Researcher: A loop tyrosine, with an arginine and a glutamate next in line, marks this site on a Nudix hydrolase domain-containing protein.

The target is: MTDTPDFAAYIAGLPRVLAGAAALFRDAEGRVLLVEPNYREGWALPGGTVESDDGETPRQGARRETAEEIGLDRPLGRLLAVDWVHGPDRPPLVAYLYDGGVLTEDDLKAIRLQEEELLSWRLVPREELTAHLLGALGRRVLAALDVLAEGSGTAELENGHRVG

The starting minibinder, 84 residues long, is: SLDEIARALLRELREVLRQARKLAKAYKKEGDEDLKRQIEEKFEIVGIIYQLILATGNKDIARRFRKIMFTFFEGMLAIFDPEN

This is the structural model for those sequences.
């Protein structure tokens, strides 16, 4: 009998990447919807992890998290950006960012925050995004807004820097 | 109840992560190996919290744990981002 590990052990030993998915919502003026988490400094997009063990895809995860976090359950538009986020001493993250579309005044009134995790929400104009969003996340959102404005293809990013 | 225990564990996670973020900012400025060790100890506690949440059987709270950690790691990278 060989000492080759069984298939389940082989699969468990493969390198892993954490996958997240978020949605970029704007109002009619182009301001971006941000949420304020209660467990860290700074703002974030509505979003969360992709529950891939349950067969969830990034698009499905972004929609589910949006419904959970802000109470809006709707189909998402095109993929705007994919960001390979990495640093020392940790596994990489892959972040998917989808078009959430333009929210109406009725949509904004219907927002219901997930209060166990979120303190508030805010509409932030492009010019103020780097003051609200730090690091790769801020660059990712700006790249996604550029994709929408230019009508270009999905932005390929590394730590928020455009590489394709 | 087990659900109440799971919710309490998630609240404890938030406090531990707040402490870890504070240590990470100090470590960035000082480079002290003792601060790095303290951060590692916080993540050991985070791992224990996850196992306890799993033991409650509350799948919704376990999913929320994973989401919080993803966002937390993204925020930690921002602390060390040279453009911040």
């Amino acid at each position: 009998m060989t000492d080759t590990p069984d298939f389940a052990a082989y699969i468990a030993g493969l390198p892993r990447v954490l996958a997240g998915a978020a949605a970029l919502f704007r109002d009619a003026e182009g301001r971006v919807l941000l949420v304020e988490p209660n467990y860290r400094e700074g703002w974030a997009l509505p979003g969360g992890t992709v529950e891939s063990d349950d067969g969830e895809t990034p698009r499905q995860g972004a929609r589910r998290e949006t419904a959970e976090e802000i109470g809006l359950d709707r189909p998402l538009g095109r993929l705007l950006a994919v960001d390979w986020v990495h640093g020392p001493d940790r596994p990489p993250l892959v972040a998917y960012l989808y078009d959430g579309g333009v929210l109406t005044e009725d949509d904004l009134k219907a927002i219901r925050l997930q209060e166990e995790e979120l303190l508030s929400w805010r509409l932030v104009p492009r010019e103020e995004l780097t003051a609200h969003l730090l690091g790769a996340l801020g660059r990712r959102v700006l790249a996604a807004l550029d994709v929408l404005a230019e009508g270009s293809g999905t932005a390929e990013l590394e730590n928020g820097h455009r590489v394709g | 109840s087990l659900d109440e225990i799971a919710r309490a564990l998630l609240r404890e996670l938030r406090e531990v992560l707040r402490q870890a973020r504070k240590l990470a900012k100090a470590y960035k400025k000082e480079g002290d190996e003792d601060l790095k060790r303290q951060i590692e100890e916080k993540f050991e506690i985070v791992g224990i919290i996850y196992q306890l949440i799993l033991a409650t059987g509350n799948k919704d709270i376990a999913r929320r744990f994973r989401k919080i950690m993803f966002t937390f790691f993204e925020g930690m990278l921002a602390i060390f981002d040279p453009e911040n």

Modeller: Every structure and effect here is predicted, with no binding measurements involved. The binder meets that tyrosine, target Tyr39, with helices 1 and 3.

Researcher: On binder helix 3, Arg66 forms a salt bridge with target Glu51. If I introduce Arg66→Lys, does predicted binding go down?

Modeller: Yes, it drops. Lysine keeps the bridge, so charge alone seems insufficient, and arginine's reach or broader head may matter. The start remains the parent sequence, which changes only when a trial improves on it.

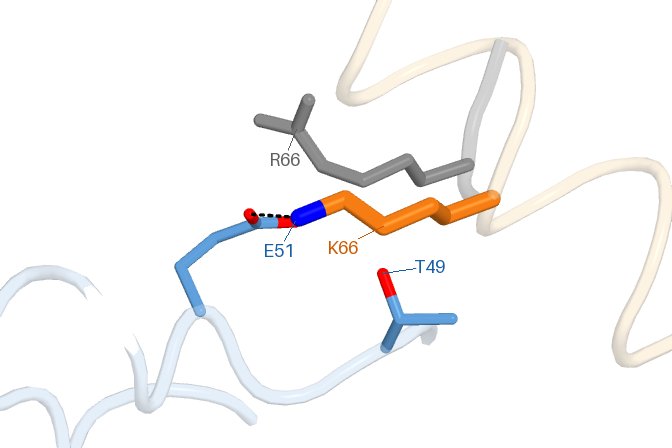
Arg66→Lys beside target Thr49 and Glu51, with the old side chain gray, the new one orange and target residues blue. In every panel, a dashed line is a polar contact in that particular model; the text follows the consensus of the predictions, so the two can differ.

Researcher: Binder Arg21, on helix 1, lies against target Arg40 and Glu41, while Glu83, in the binder's tail, pairs with target Arg139 and hydrogen-bonds to His161. Does Arg21→Lys/Glu83→Asp gain or lose affinity?

Modeller: Neither; predicted affinity is conserved. Lys21 has no lasting partner and Asp83 keeps only target His161, suggesting that the lost contacts contribute little.

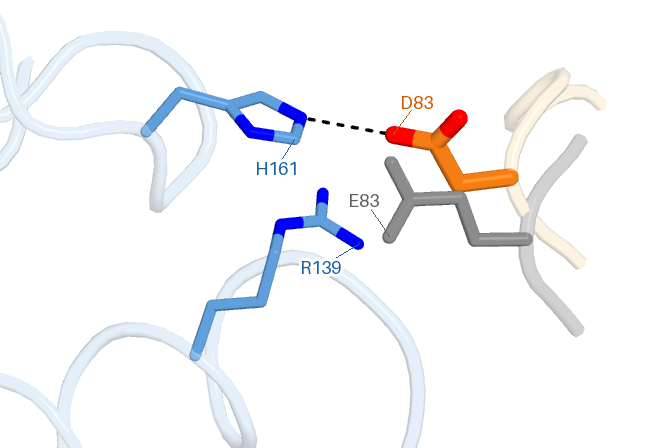
Glu83→Asp with target Arg139 and His161.

Researcher: Binder Thr71, on helix 3, touches target Tyr39 and Arg40. Up, down or flat for Thr71→Ile with the same tail mutation, Glu83→Asp?

Modeller: Flat, as computed. Ile71 touches the same pair, Asp83 again keeps target His161, and binder Lys67 adds a hydrogen bond to target Gln114. Isoleucine probably fits because it branches like threonine.

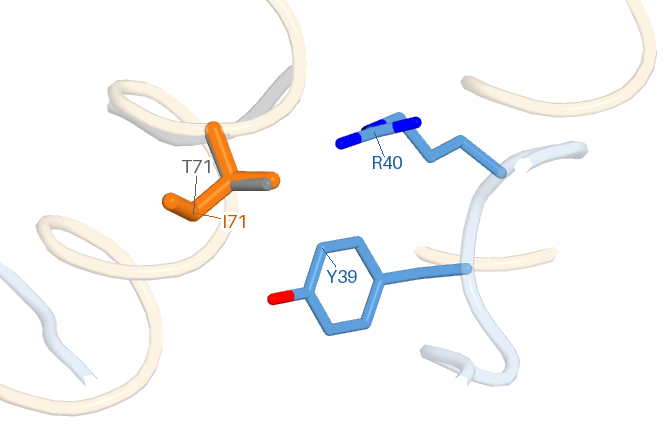
Thr71→Ile with target Tyr39 and Arg40.

Researcher: Arg66→Thr/Glu83→Asp changes the partners of target Glu51 and Arg139. Does binding go down?

Modeller: Yes, it is predicted to drop. Thr66 touches target Leu18 instead, and binder Arg63 takes up the Glu51 bridge. Since Asp83 appears in both neutral trials, losing Arg66 is the likelier cause.

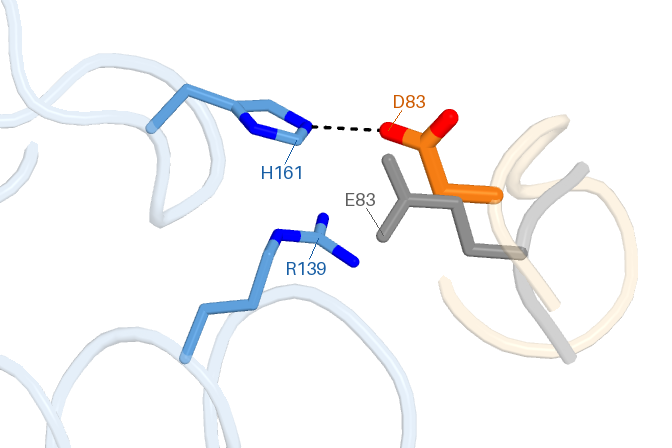
Glu83→Asp beside target Arg139 and His161.

Researcher: Binder Lys25, on helix 1, pairs with target Glu41. Does Lys25→Arg gain or lose affinity?

Modeller: Neither, in the prediction. Arginine keeps the salt bridge, so either positive side chain appears to serve.

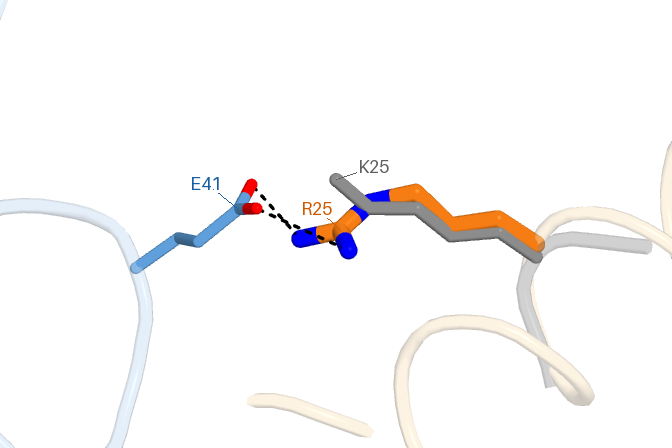
Lys25→Arg with target Glu41.

Researcher: Asp81, in the binder's tail, rests on target Gly135 and bridges to Arg139. Up, down or flat for Asp81→Asn?

Modeller: Predicted binding goes up, and Asn81 enters the parent sequence. It has no stable target contact, and binder Glu83 also loses its Arg139 bridge. However, new hydrogen bonds link binder Arg18 to the backbone of target Asn38, and binder Thr71 to target Tyr39 and Arg40. Releasing the tail may let the helices settle against the tyrosine loop.

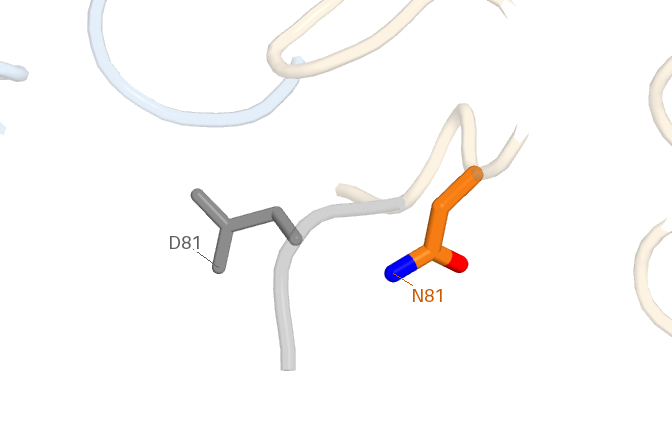
Asp81→Asn, with the old binder laid onto the new pose and no target residue close enough to draw.

Researcher: On helix 3, binder Lys67 bridges to target Glu65, Glu69 and Glu117, and binder Phe70 sits among target Leu18, Ala19, Gly20, Thr49 and Leu93. Does Lys67→Arg/Phe70→Trp lower binding?

Modeller: No, modelled binding rises, and both mutations carry forward. Arg67 adds a bridge to target Glu68, despite the like charge of target Arg64 nearby, and Trp70 also reaches target Gly48 and Ala95. Arginine may span the acidic cluster better while the larger ring covers more strand surface, but their contributions can't be separated.

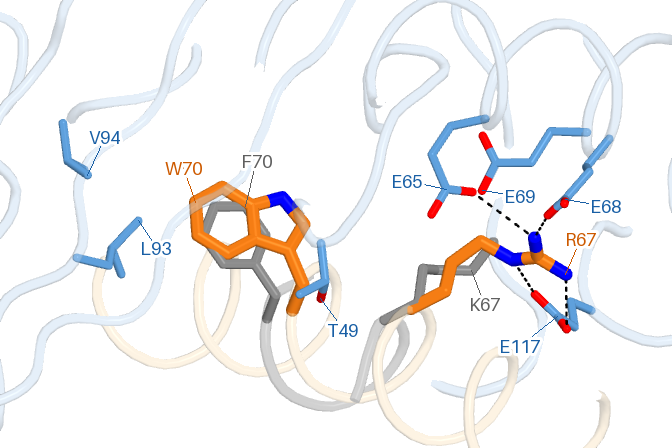
Lys67→Arg/Phe70→Trp with target Thr49, Glu65, Glu68, Glu69, Leu93 and Glu117.

Researcher: Binder Arg66 now contacts target Thr49 as well as Glu51. Does Arg66→Leu gain or lose affinity?

Modeller: It loses heavily in the prediction, and no reliable bound arrangement emerges. Leucine cannot form the salt bridge, a plausible cause, though there are no trustworthy contacts to inspect.

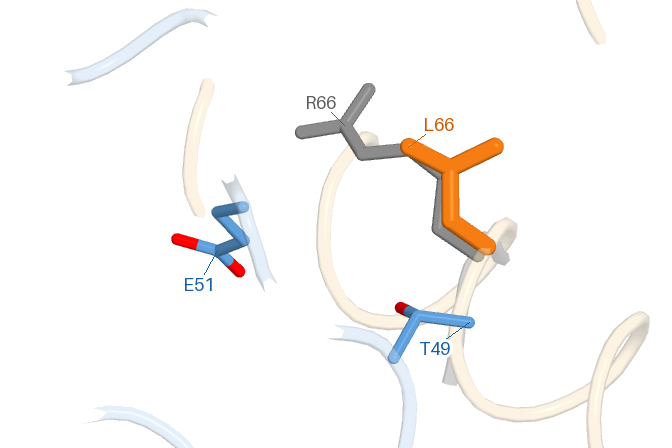
Arg66→Leu with target Thr49 and Glu51.

Researcher: Arg21→Leu/Arg66→Phe replaces the arginine beside target Arg40 and Glu41 and the one beside Thr49 and Glu51. Up, down or flat?

Modeller: Far down, as predicted, with the binder's placement uncertain. The earlier trials make position 66 the suspect, but Leu21 may contribute.

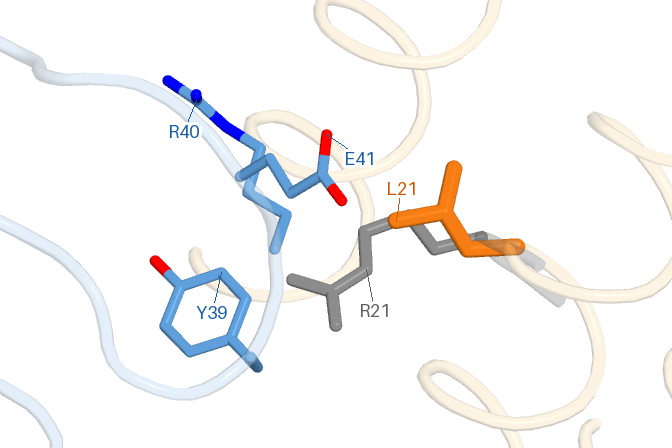
Arg21→Leu with target Tyr39, Arg40 and Glu41.

Researcher: Binder Arg66 and Arg67 pair with target Glu51 and the glutamate cluster, respectively. If I introduce Arg66→Thr/Arg67→Asn, does binding go down?

Modeller: Yes, computed binding drops sharply, again without a dependable pose. Short, neutral side chains probably leave this acidic surface poorly matched.

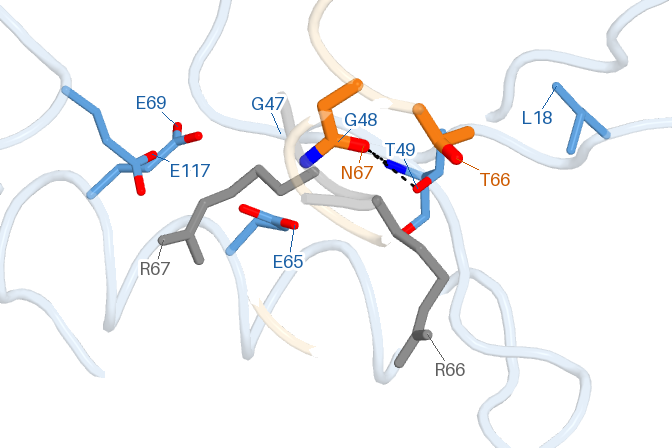
Arg66→Thr/Arg67→Asn with target Leu18, Thr49, Glu65, Glu69 and Glu117.

Researcher: Binder Arg14, on helix 1, touches target Tyr39 and hydrogen-bonds to the Glu116 backbone. Binder Leu77, on helix 3, leans on target Arg90. Does Arg14→Ile/Leu77→Asp gain or lose affinity?

Modeller: It gains predicted affinity, and both join the parent sequence. Ile14 keeps the tyrosine contact, Asp77 hydrogen-bonds to the backbone of target Ala136, and binder Glu74 now meets target Leu137. An acid may suit the neighbourhood of target Arg90 and Arg139, though neither mutation is tested alone.

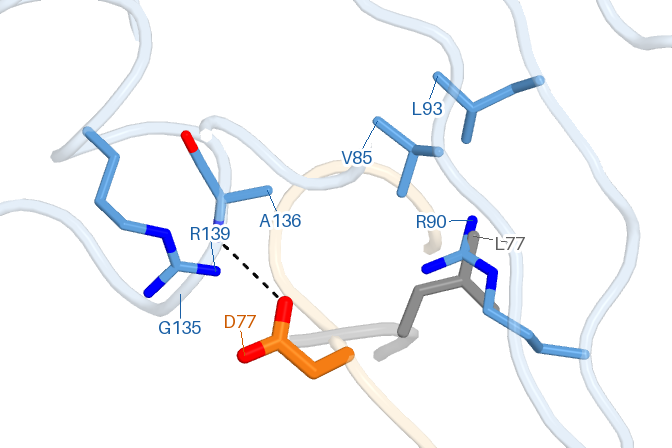
Leu77→Asp with target Arg90, Gly135, Ala136 and Arg139.

Researcher: Binder Ile68, on helix 3, fits against target Tyr39 and Glu117. Up, down or flat for Ile68→Trp?

Modeller: Far down in the model. Tryptophan keeps both contacts and even hydrogen-bonds to Glu117, but binder Arg18 loses target Asn38, and binder Phe73 loses target Arg90 and Pro91. The bulky ring may shift the binder out of position.

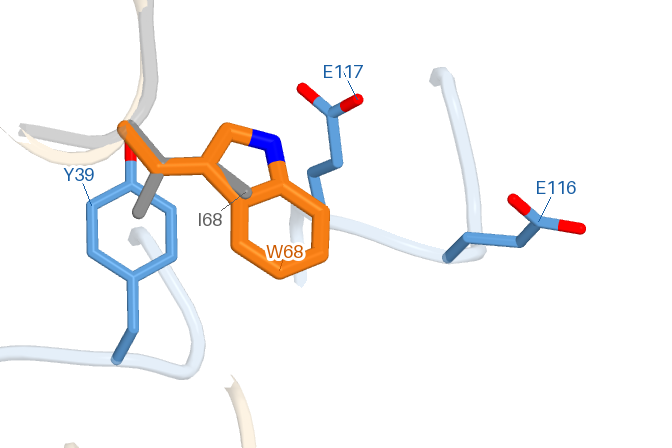
Ile68→Trp with target Tyr39, Glu116 and Glu117.

Researcher: Binder Arg21 now rests only on target Arg40. Does Arg21→Asp lower binding?

Modeller: No, predicted binding goes up, so Asp21 is kept. It still touches Arg40 and adds a hydrogen bond to the backbone of target Glu41, although binder Asp77 loses its Ala136 bond. Beside a target arginine, an acid plausibly fits better than arginine or lysine.

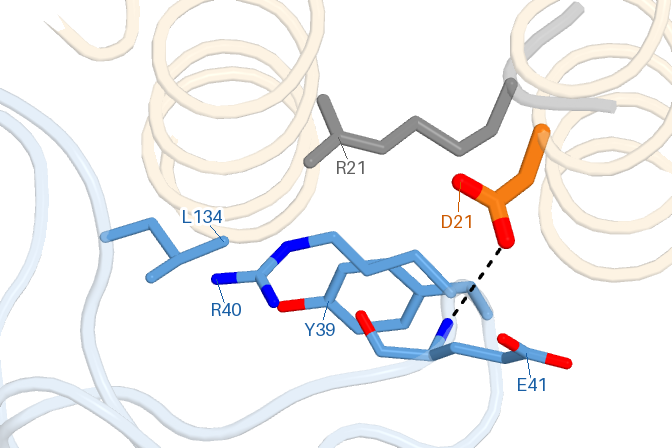
Arg21→Asp with target Tyr39, Arg40, Glu41 and Leu134.

Researcher: Binder Thr71 touches target Tyr39, and its backbone hydrogen-bonds to Arg40. Does Thr71→Phe gain or lose affinity?

Modeller: It loses modelled affinity. The ring adds target Ala44, Gly47 and Glu69 to those partners, so the contacts don't readily explain it. Crowding near a charged glutamate is one possibility.

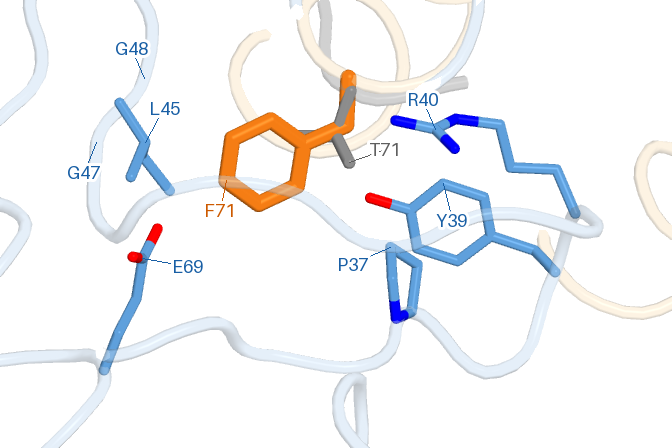
Thr71→Phe with target Tyr39, Arg40, Gly47 and Glu69.

Researcher: Binder Ile14 sits on target Tyr39, and binder Arg67 engages the glutamate cluster. Up, down or flat for Ile14→Thr/Arg67→Tyr?

Modeller: Steeply down, by prediction. Thr14 keeps its contact. Tyr67 lies against target Gly47, Gly48, Glu65 and Glu69 but makes no salt bridges. That is probably the main cost, though Thr14 may share it.

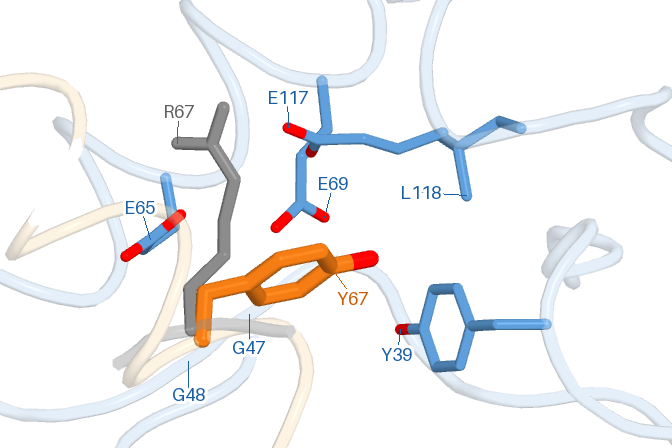
Arg67→Tyr with target Gly47, Gly48, Glu65, Glu69 and Glu117.

Researcher: Binder Glu44, on helix 2, has no consistent target contact. Does Glu44→Arg lower binding?

Modeller: No, it is expected to hold steady. Arg44 finds no regular partner either, presumably because it lies outside the interface.

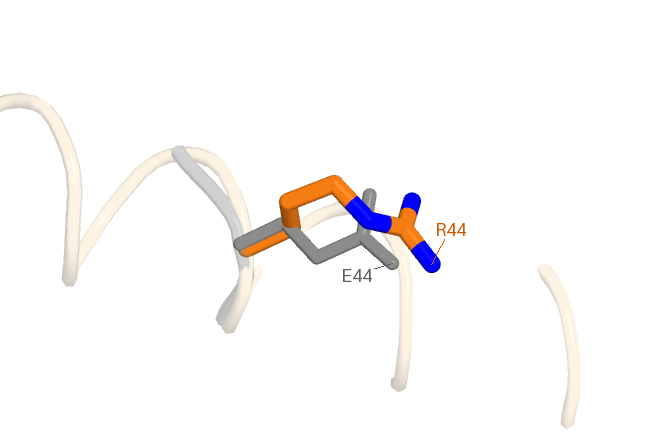
Glu44→Arg, with no target residue close enough to draw.

Researcher: Back at binder Thr71, beside target Tyr39 and Arg40, does Thr71→Ile alone gain or lose affinity?

Modeller: Neither; computed affinity is conserved, and threonine stays. Isoleucine keeps both contacts and adds target Pro37. The position seems to accept compact branched residues better than an aromatic ring.

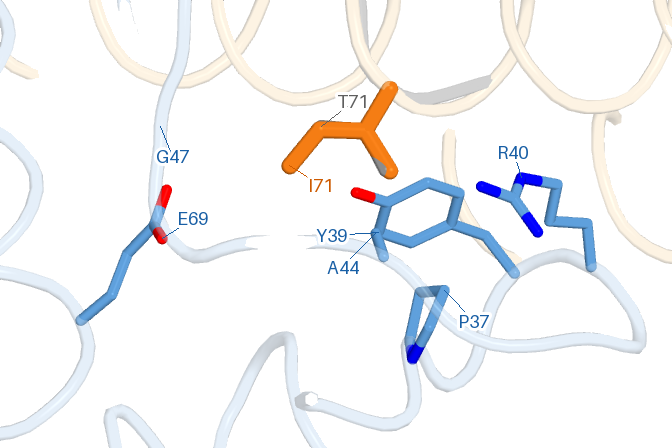
Thr71→Ile with target Pro37, Tyr39 and Arg40.

Researcher: Binder Glu83 now only grazes target Arg139 and His161. Up, down or flat for Glu83→Asp alone?

Modeller: Flat, as modelled. Aspartate's contacts are just as faint, which suggests a peripheral position.

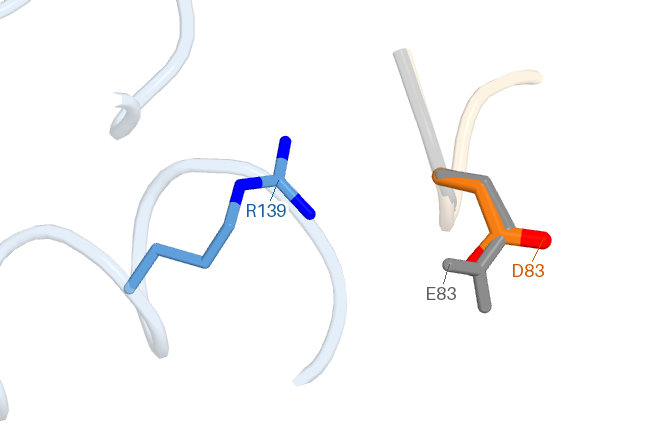
Glu83→Asp with target Arg139.

Researcher: Which design ranks highest overall?

Modeller: The one carrying Arg14→Ile/Arg21→Asp/Lys67→Arg/Phe70→Trp/Leu77→Asp/Asp81→Asn. It is predicted to bind far better than the start, with a confidently modelled interface.

Its sequence is: SLDEIARALLRELIEVLRQADKLAKAYKKEGDEDLKRQIEEKFEIVGIIYQLILATGNKDIARRFRRIMWTFFEGMDAIFNPEN

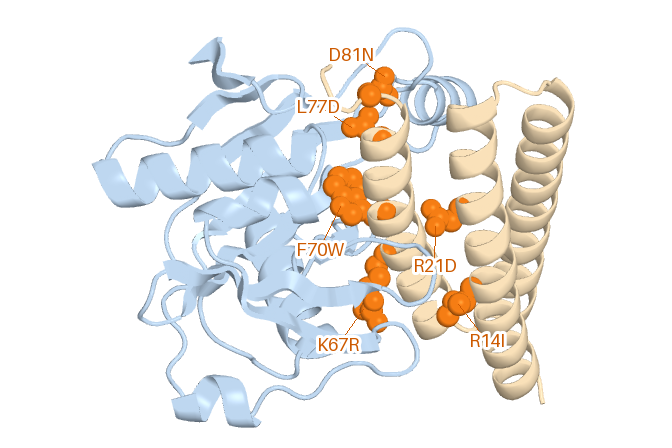
The final complex, with the target pale blue, the binder pale orange and side chains that differ from the start as orange spheres.

Researcher: What does this target want from a binder?

Modeller: The predictions favor a helix 3 with arginine at 66 for target Glu51 and at 67 for target Glu65, Glu68, Glu69 and Glu117. Next to these, they favor a large aromatic at 70 against target Leu18, Leu93 and Ala95. Further along, the charges reverse, with binder Glu74 and Asp77 pairing with target Arg140 and Arg90 in the final model.

Around target Tyr39, they favor compact side chains such as binder Ile14, Ile68 and threonine or isoleucine at 71. The rest of that loop suits an acid at binder position 21 beside target Arg40, and a positive residue at 25 for target Glu41. In the binder's tail, neutral Asn81 is preferred to aspartate.

They argue against replacing binder Arg66, even with lysine, against removing the charge at 67, and against bulky rings at 68 or 71, where added contacts come with weaker predicted binding.